# A minibinder on the helices of BH2346

The starting design is an 80-residue minibinder that lays two helices along a largely helical face of BH2346, a protein from Bacillaceae. A loop and a short, acidic third helix follow.

Target sequence: MDYSSKISSLTSEINQLNSVIREVSRNREELAHARYKLLNKKGDLASDARWIHEPENGHDQSRGVISSEHDDARNSIERAYADSPKQIQEMIDAIDQERNRLSREIDHKRASIASRRSRITALKAKQRLHDQKG

Starting binder: SEQAEELAAALRRLQTLRDEISETVEALLRTLRRRASSSSSSASPSRRAARDLQEAYRELRRGFDPPLPELREEEEEEEE

A model of the two together, with the target as the first chain:
Amino acid sequence: MDYSSKISSLTSEINQLNSVIREVSRNREELAHARYKLLNKKGDLASDARWIHEPENGHDQSRGVISSEHDDARNSIERAYADSPKQIQEMIDAIDQERNRLSREIDHKRASIASRRSRITALKAKQRLHDQKG
Amino acid sequence: SEQAEELAAALRRLQTLRDEISETVEALLRTLRRRASSSSSSASPSRRAARDLQEAYRELRRGFDPPLPELREEEEEEEE
Repeated sequence: MDYSSKISSLTSEINQLNSVIREVSRNREELAHARYKLLNKKGDLASDARWIHEPENGHDQSRGVISSEHDDARNSIERAYADSPKQIQEMIDAIDQERNRLSREIDHKRASIASRRSRITALKAKQRLHDQKG
Repeated sequence: SEQAEELAAALRRLQTLRDEISETVEALLRTLRRRASSSSSSASPSRRAARDLQEAYRELRRGFDPPLPELREEEEEEEE
């Protein structure tokens, strides 16, 4: 019995699994880079927010051109600075969940490779015994 | 006025941050969509991750956009 056809098939499957692992690893790195950028923007928002304060001006005197619209714009800007870090953190959390899933996928593929390598070792041993009979 | 200039600068900073975040989210979505189409066992979780990311980004944009345009309209009305 010649086992070389099965050994070649398993070797091809291992090469394909390694190719998938490389692709998933690249995707995981892309997620890590995006996570890093989002974390930096969260820090930029925190740094920028420190110079914005809430002026409390009475409206009873100020019916002029700029009073009400500037207060509304200021309040909107302050809410954006206050609320955006939470939304950025939710994006980071979603990225981290996907990164963890990709890591588990890689681990499962590595286990599949190890199983196939064990089968190849066993088939090679059988081939050597078969060849010794001749 | 000086106060109006400070508000305009803060608005420009927020718009810049929003644009940079948008570029990052678009890159993330491309990655997740490629994964969603490449394997049946990975497709559904990757589609869900893309949906969750897109929803969080929409909430972020709502905080930046709808309340901010009025500052510039006052200046433009005086010119027109």

The binder's first helix supplies a nonpolar stripe, including Leu14, Leu17, Ile21 and Leu28, flanked by salt bridges. Its second helix runs past target Glu98, Met91 and Ser84. Every structure and binding outcome here is computed, and none comes from a measurement.

Each mutant is built on the incumbent, the best design so far. Mutations are always in the binder, and target residues are labelled as such.

## The ends of the binder

Q: The first mutant carries G63D, F64H, L71F and E74Y. Gly63 grazes target Ala80, Phe64 rests on target Ala80 and Ser84, Leu71 meets target Ala73, and Glu74 sits near the like-charged target Glu69. What is the predicted effect on binding?

A: None. His64 only brushes target Ala80, and the other three hold no steady contact, suggesting this edge contributes little. The starting design remains the incumbent.

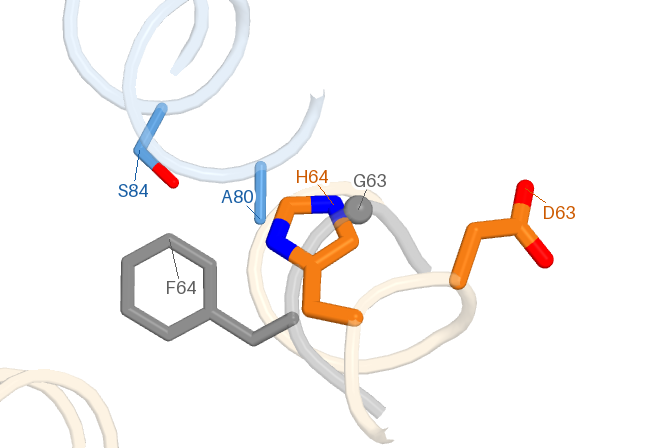
F64H and G63D beside target Ala80 and Ser84, with old side chains gray, new ones orange and target residues blue. Throughout, dashed lines are the polar contacts of just the one model drawn; the discussion ignores those that don't recur across predictions.

Q: Gln3 skims target Arg74, Leu7 lies against target His70, Arg74 and Ile77, Ser46 hydrogen-bonds to target Glu98 and Arg101, and Glu78 is free. Can Q3E, L7Y, S46Y and E78G out-bind the incumbent in the model?

A: No, the mutant falls short. Glu3 and Tyr7 both engage target Arg74, but Tyr46 moves to target Glu23 and Asn27, and the pose shifts. Tyrosine may be too bulky for the serine's place, though no mutation is isolated.

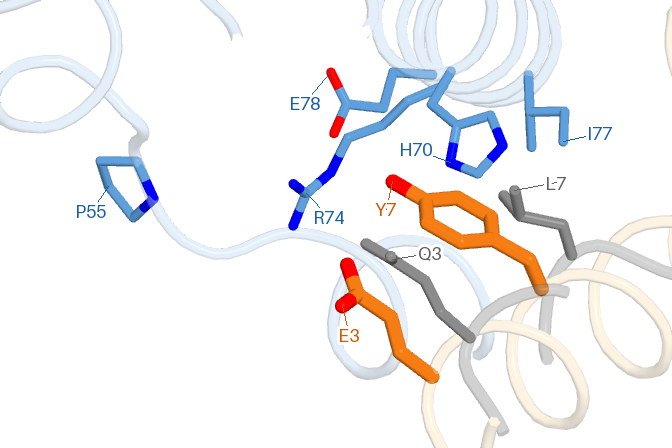
L7Y and Q3E near target His70, Arg74 and Ile77.

Q: Glu6 just reaches target Trp51. What would you expect E6R to do to binding, if anything?

A: Probably nothing. Arg6 leans on target Trp51 and hydrogen-bonds to its backbone, yet predicted binding holds level, so the mutation is not kept.

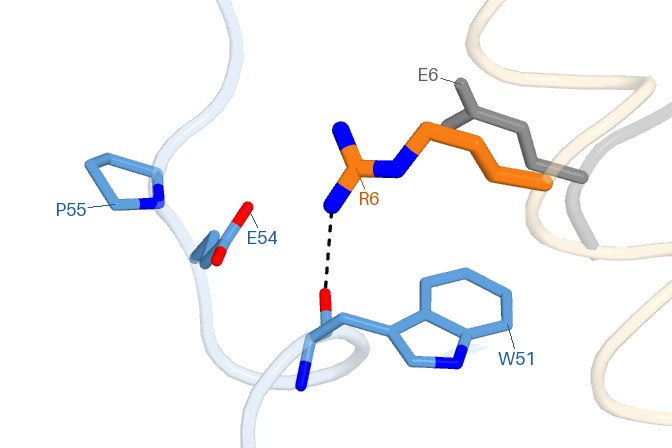
E6R beside target Trp51, Glu54 and Pro55.

## The long helical face and its margins

Q: Leu17 contacts target Leu45, Thr31 meets target Asn27 and Glu30, Ser46 bonds to target Glu98 and Arg101, and Leu68 touches target Ser76. Which way does predicted affinity move with L17E, T31S, S46K and L68F?

A: Sharply downward, and the model finds no reliable pose. Glu17 is a plausible culprit, placing a charge by a leucine and near target Asp44 and Asp48, but the other three could share the blame.

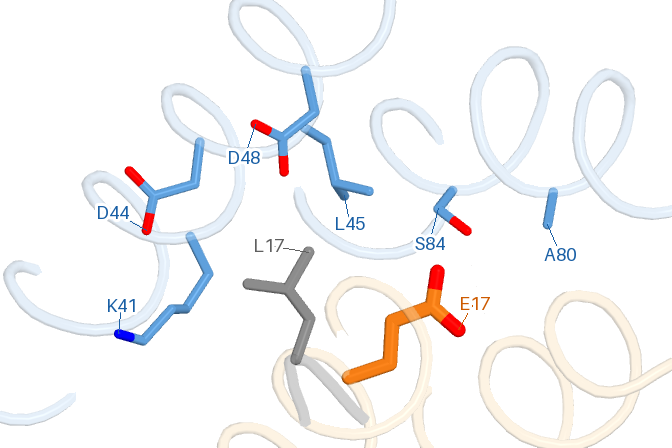
L17E, laid onto the incumbent's pose, near target Asp44, Leu45 and Asp48.

Q: Glu70, in the third helix, has no lasting target contact. Which word describes the predicted effect of E70N?

A: None. Asn70 is equally detached, so its charge seems unimportant.

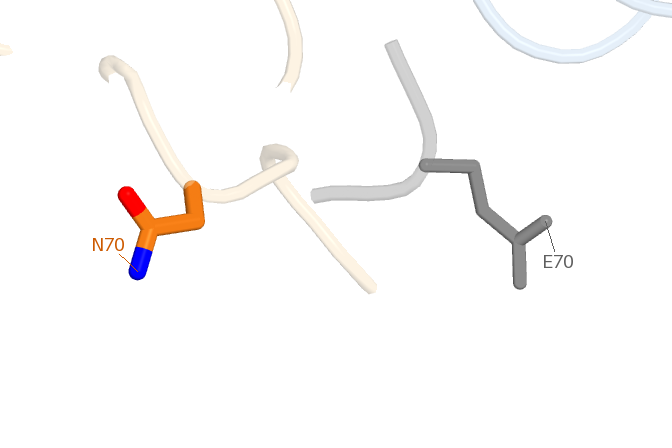
E70N, with the old binder laid onto the new pose and no target residue close enough to draw.

Q: Leu14 sits on target Ile77 and Tyr81, and Glu20 forms a salt bridge with target Lys41. Ala56 grazes target Gln87, Glu90 and Met91, while Leu60 covers target Ser84, Gln87 and Met91. Can L14A, E20F, A56M and L60I beat the incumbent's predicted binding?

A: No, they fall short. Met56 settles on target Glu90 and Met91, but Ala14 loses target Ile77, Phe20 cannot form the salt bridge, and Ile60 keeps only target Gln87. Together these losses probably outweigh the gain.

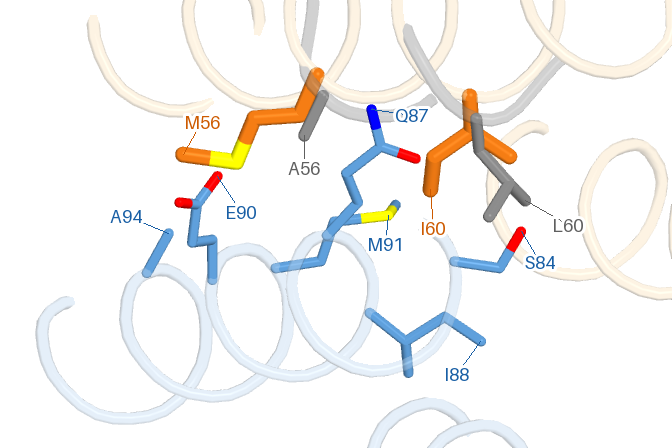
L60I and A56M near target Gln87, Glu90 and Met91.

Q: Now take E6D, L7M, L14D and E59I. Glu6 brushes target Trp51, Leu7 and Leu14 share target Ile77, and Glu59 rests on target Gln87. What should happen to predicted binding?

A: It weakens greatly. Asp14 hydrogen-bonds to target Tyr81, but neither it nor Met7 holds target Ile77, and binder Ile21 loses target Leu38 and Ile88. The likeliest cost is burying aspartate, which gives up favorable contact with water, though it is not tested alone.

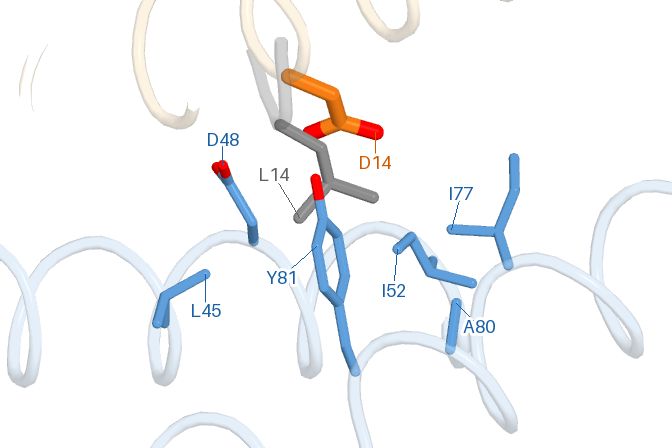
L14D among target Leu45, Ile77 and Tyr81.

Q: Glu2, at the first helix's tip, has no steady partner. Where does computed affinity go with E2R?

A: Nowhere; it stays put. Arg2 finds no partner either, and the incumbent stands.

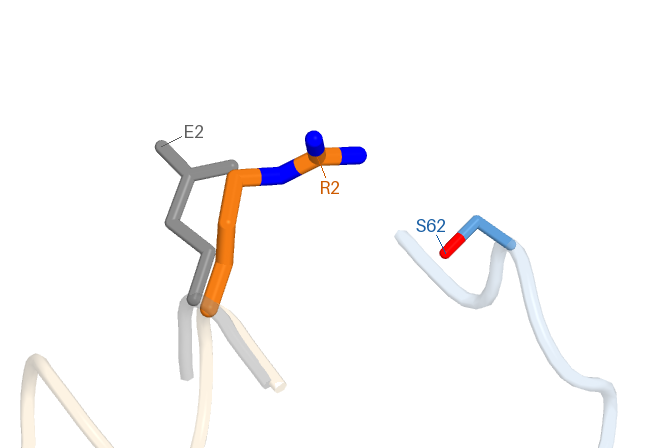
E2R near target Ser62.

## Polar flanks and the Arg74 patch of the target

Q: Glu59 lies against target Gln87. What is the modelled consequence of E59N?

A: None. The shorter Asn59 hardly reaches the glutamine, so that contact appears dispensable.

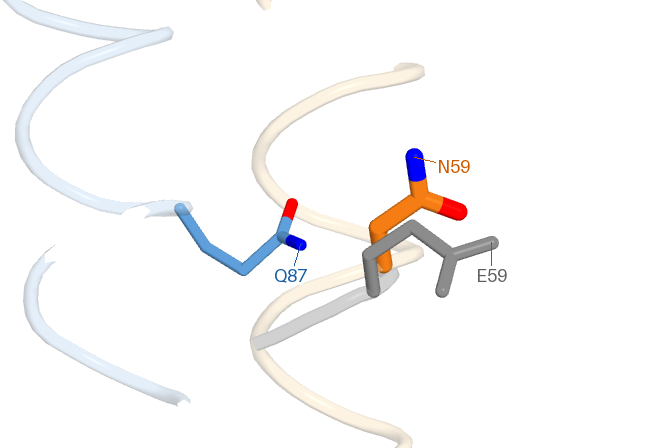
E59N beside target Gln87.

Q: Glu20 both lies along target Lys41 and pairs with its charge. Is E20L predicted to out-bind the incumbent?

A: No, it falls short. Leu20 still touches the lysine but cannot form a salt bridge, and binder Phe64 slips off target Ser84. This single mutation suggests the charge pair matters, consistent with the earlier mutant containing E20F.

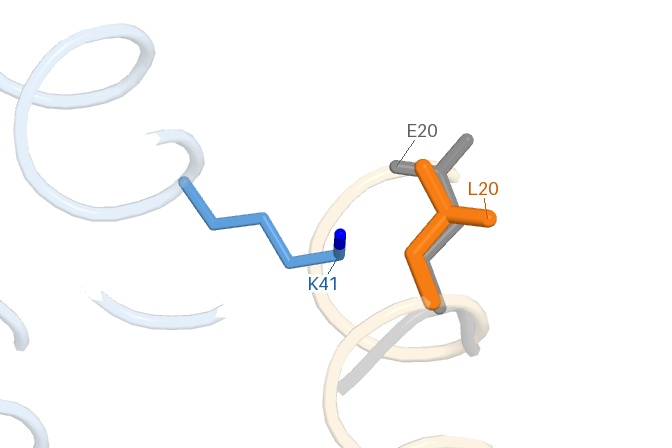
E20L beside target Lys41.

Q: Leu7 spans target His70, Arg74 and Ile77. How would you expect L7I to affect binding?

A: Probably not at all. Ile7 keeps only target His70, yet the prediction is level, hinting that this position is forgiving.

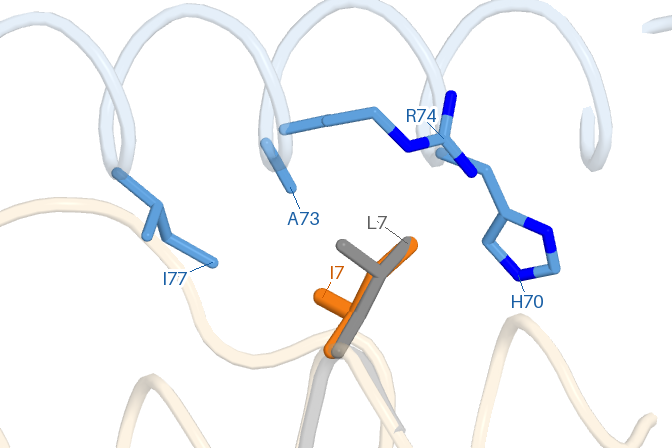
L7I near target His70, Arg74 and Ile77.

Q: The next mutant combines L7N, V25I, E59T and L71I. Leu7 occupies that same patch, Val25 skims target Met91, Glu59 meets target Gln87, and Leu71 touches target Ala73. Which way does predicted affinity move?

A: Neither way. Asn7 hydrogen-bonds to target Arg74 and Ile25 presses on target Met91, while Ile71 loses contact and binder Arg35 gives up its salt bridge to target Glu98. Gains and losses may cancel, and nothing is kept.

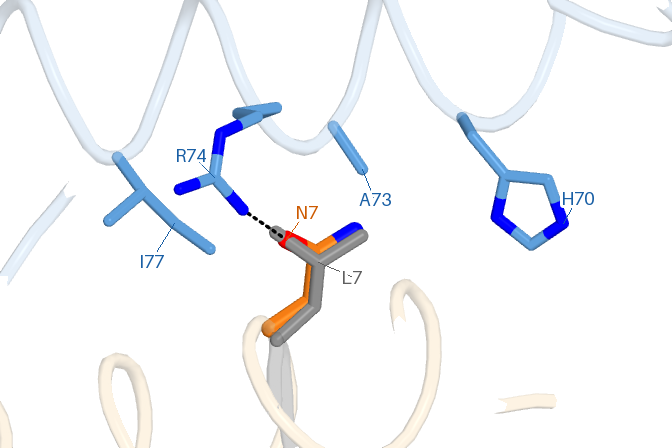
L7N near target Arg74 and Ile77.

Q: Besides Leu7 on its patch, consider Leu32 against target Glu98, and the salt bridges from Glu20 to target Lys41 and from Arg34 to target Glu30. Which word describes predicted binding after L7R, E20V, L32P and R34L?

A: Decline, and a steep one, leaving no trustworthy pose. Two charge pairs become impossible, Arg7 could repel target Arg74, and proline tends to break helices. Their separate effects cannot be untangled.

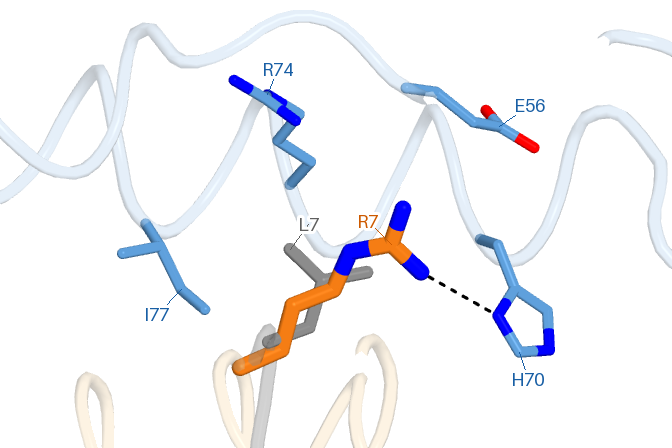
L7R near target His70, Arg74 and Ile77.

Q: Gln3 grazes target Arg74, Leu32 meets target Glu98, Tyr57 rests on target Met91, and Pro67 is free. Can Q3D, L32Y, Y57N and P67L surpass the incumbent's computed binding?

A: No, they fall short. Leu67 gains target Ser76 and Arg79, but the other three scarcely touch the target, and binder Thr31 and Arg34 both release target Glu30. Looser packing at that end and around the methionine may be responsible.

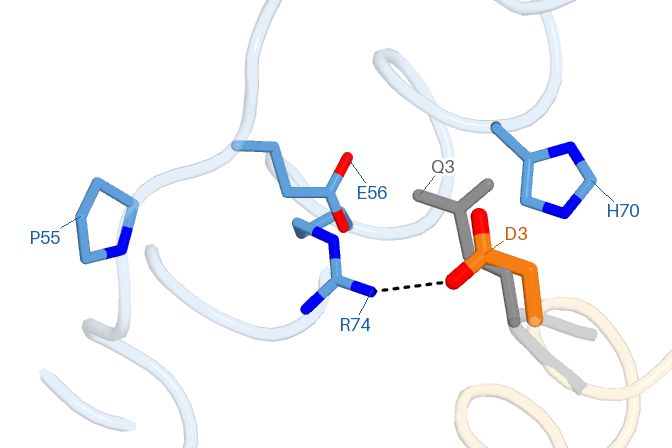
Q3D near target His70 and Arg74.

## Side chains facing the target's helices and Trp51

Q: Thr24 sits against target Ala34 and Leu38. What would you expect from T24V?

A: Probably nothing; predicted binding is about equal. Val24 has a similar shape, keeps both contacts and adds target Lys37, so the hydroxyl seems unnecessary. The incumbent retains threonine.

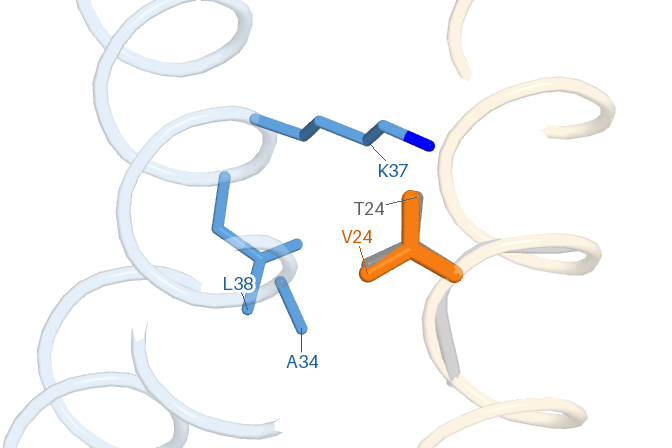
T24V against target Ala34, Lys37 and Leu38.

Q: Leu60, on the second helix, covers target Ser84, Gln87 and Met91. Which direction does predicted affinity take with L60F?

A: Upward, and this mutant becomes the incumbent. Phe60 trades target Ser84 for Ile88 while keeping Gln87 and Met91, although binder Arg34 and Arg35 each lose a salt bridge. The larger ring probably fills this nonpolar site better, which fits the reduced reach of isoleucine here earlier.

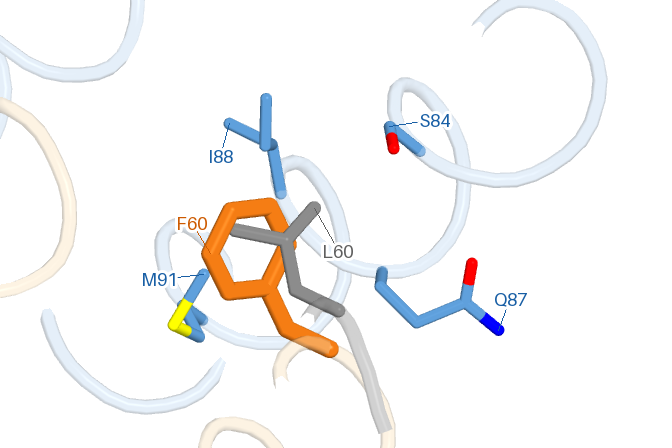
L60F among target Ser84, Gln87, Ile88 and Met91.

Q: In the new incumbent, Leu7 touches target His70 and Arg74, Pro45 meets target Arg101, Asp52 skims target Ala94 and Gln97, and Tyr57 rests on target Met91. What change in binding is predicted for L7F, P45E, D52S and Y57M?

A: None. Phe7 lies on target Arg74 and Ile77, Glu45 forms a salt bridge with target Arg101, and Met57 preserves its contact. Binder Val25 loses target Leu38 and Met91, perhaps offsetting the gains, and these mutations are dropped.

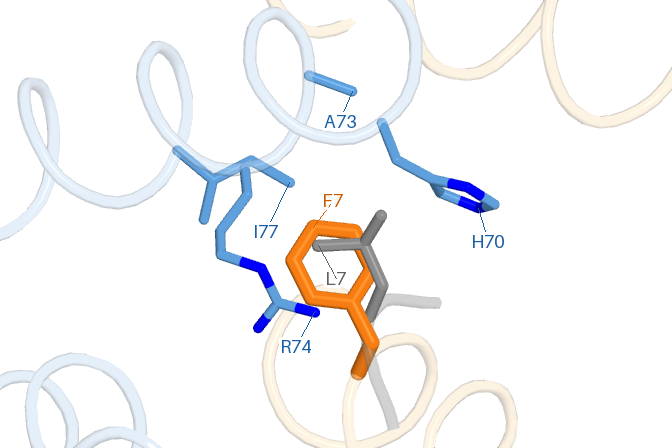
L7F near target His70, Arg74 and Ile77.

Q: Glu2 and Pro67 lack steady contacts, Glu6 leans on target Trp51, and the backbone of Ala10 hydrogen-bonds to target Tyr81. Can E2R, E6R, A10I and P67A out-bind the incumbent in the model?

A: Yes, they can, and all four are kept. Ile10 nestles against target Trp51, Ile52 and Ile77, and Ala67 meets target Ser76 and Ile77. Arg2 hydrogen-bonds to target His59, while Arg6 binds the backbone of target Trp51 and pairs with target Glu56. Filling the nonpolar patch is an attractive explanation, since each arginine alone was neutral in the starting design, but the credit belongs to the group.

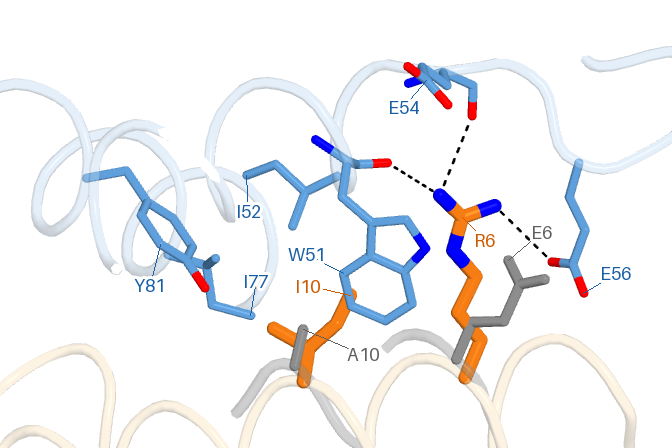
A10I and E6R near target Trp51, Ile52, Glu56 and Ile77.

## What the target asks of a binder

The best design overall carries E2R, E6R, A10I, L60F and P67A. It has a confidently modelled interface and is predicted to bind better than the starting design.

Final binder: SRQAERLAAILRRLQTLRDEISETVEALLRTLRRRASSSSSSASPSRRAARDLQEAYREFRRGFDPALPELREEEEEEEE

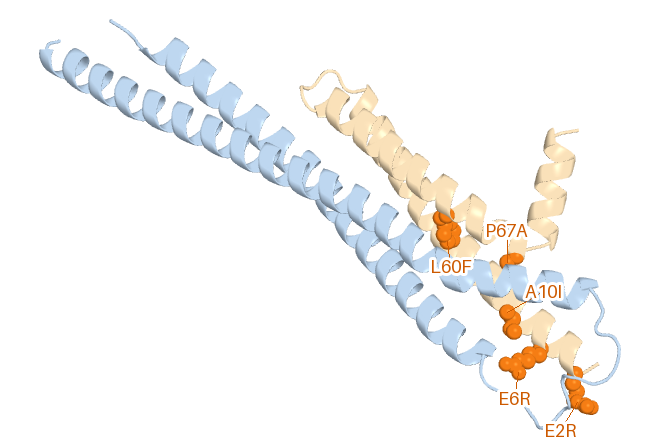
The final complex, with the target pale blue, the binder pale orange and side chains that differ from the start as orange spheres.

The predictions favor a continuous nonpolar stripe on the binder's first helix: Ile10 against target Trp51, Ile52 and Ile77, Leu14 against target Ile77 and Tyr81, and Leu17, Ile21 and Leu28 continuing toward target Leu31. On the second helix, they favor phenylalanine at binder position 60, reaching target Ile88 and Met91.

Along the flank, they favor keeping binder Glu20 paired with target Lys41. Arginines at binder positions 2 and 6 suit the loop holding target Glu56 and His59, though their benefit appears only in combination with other mutations. Binder positions 7, 59 and 70 tolerate some substitution, and valine can replace Thr24.

The predictions argue against a nonpolar residue at binder position 20. On evidence from combined mutations only, they also discourage acids at 14 or 17, proline at 32 and large side chains at 46. An added contact does not by itself imply stronger predicted binding; the clearest single gain comes from fitting a larger nonpolar side chain to a nonpolar site.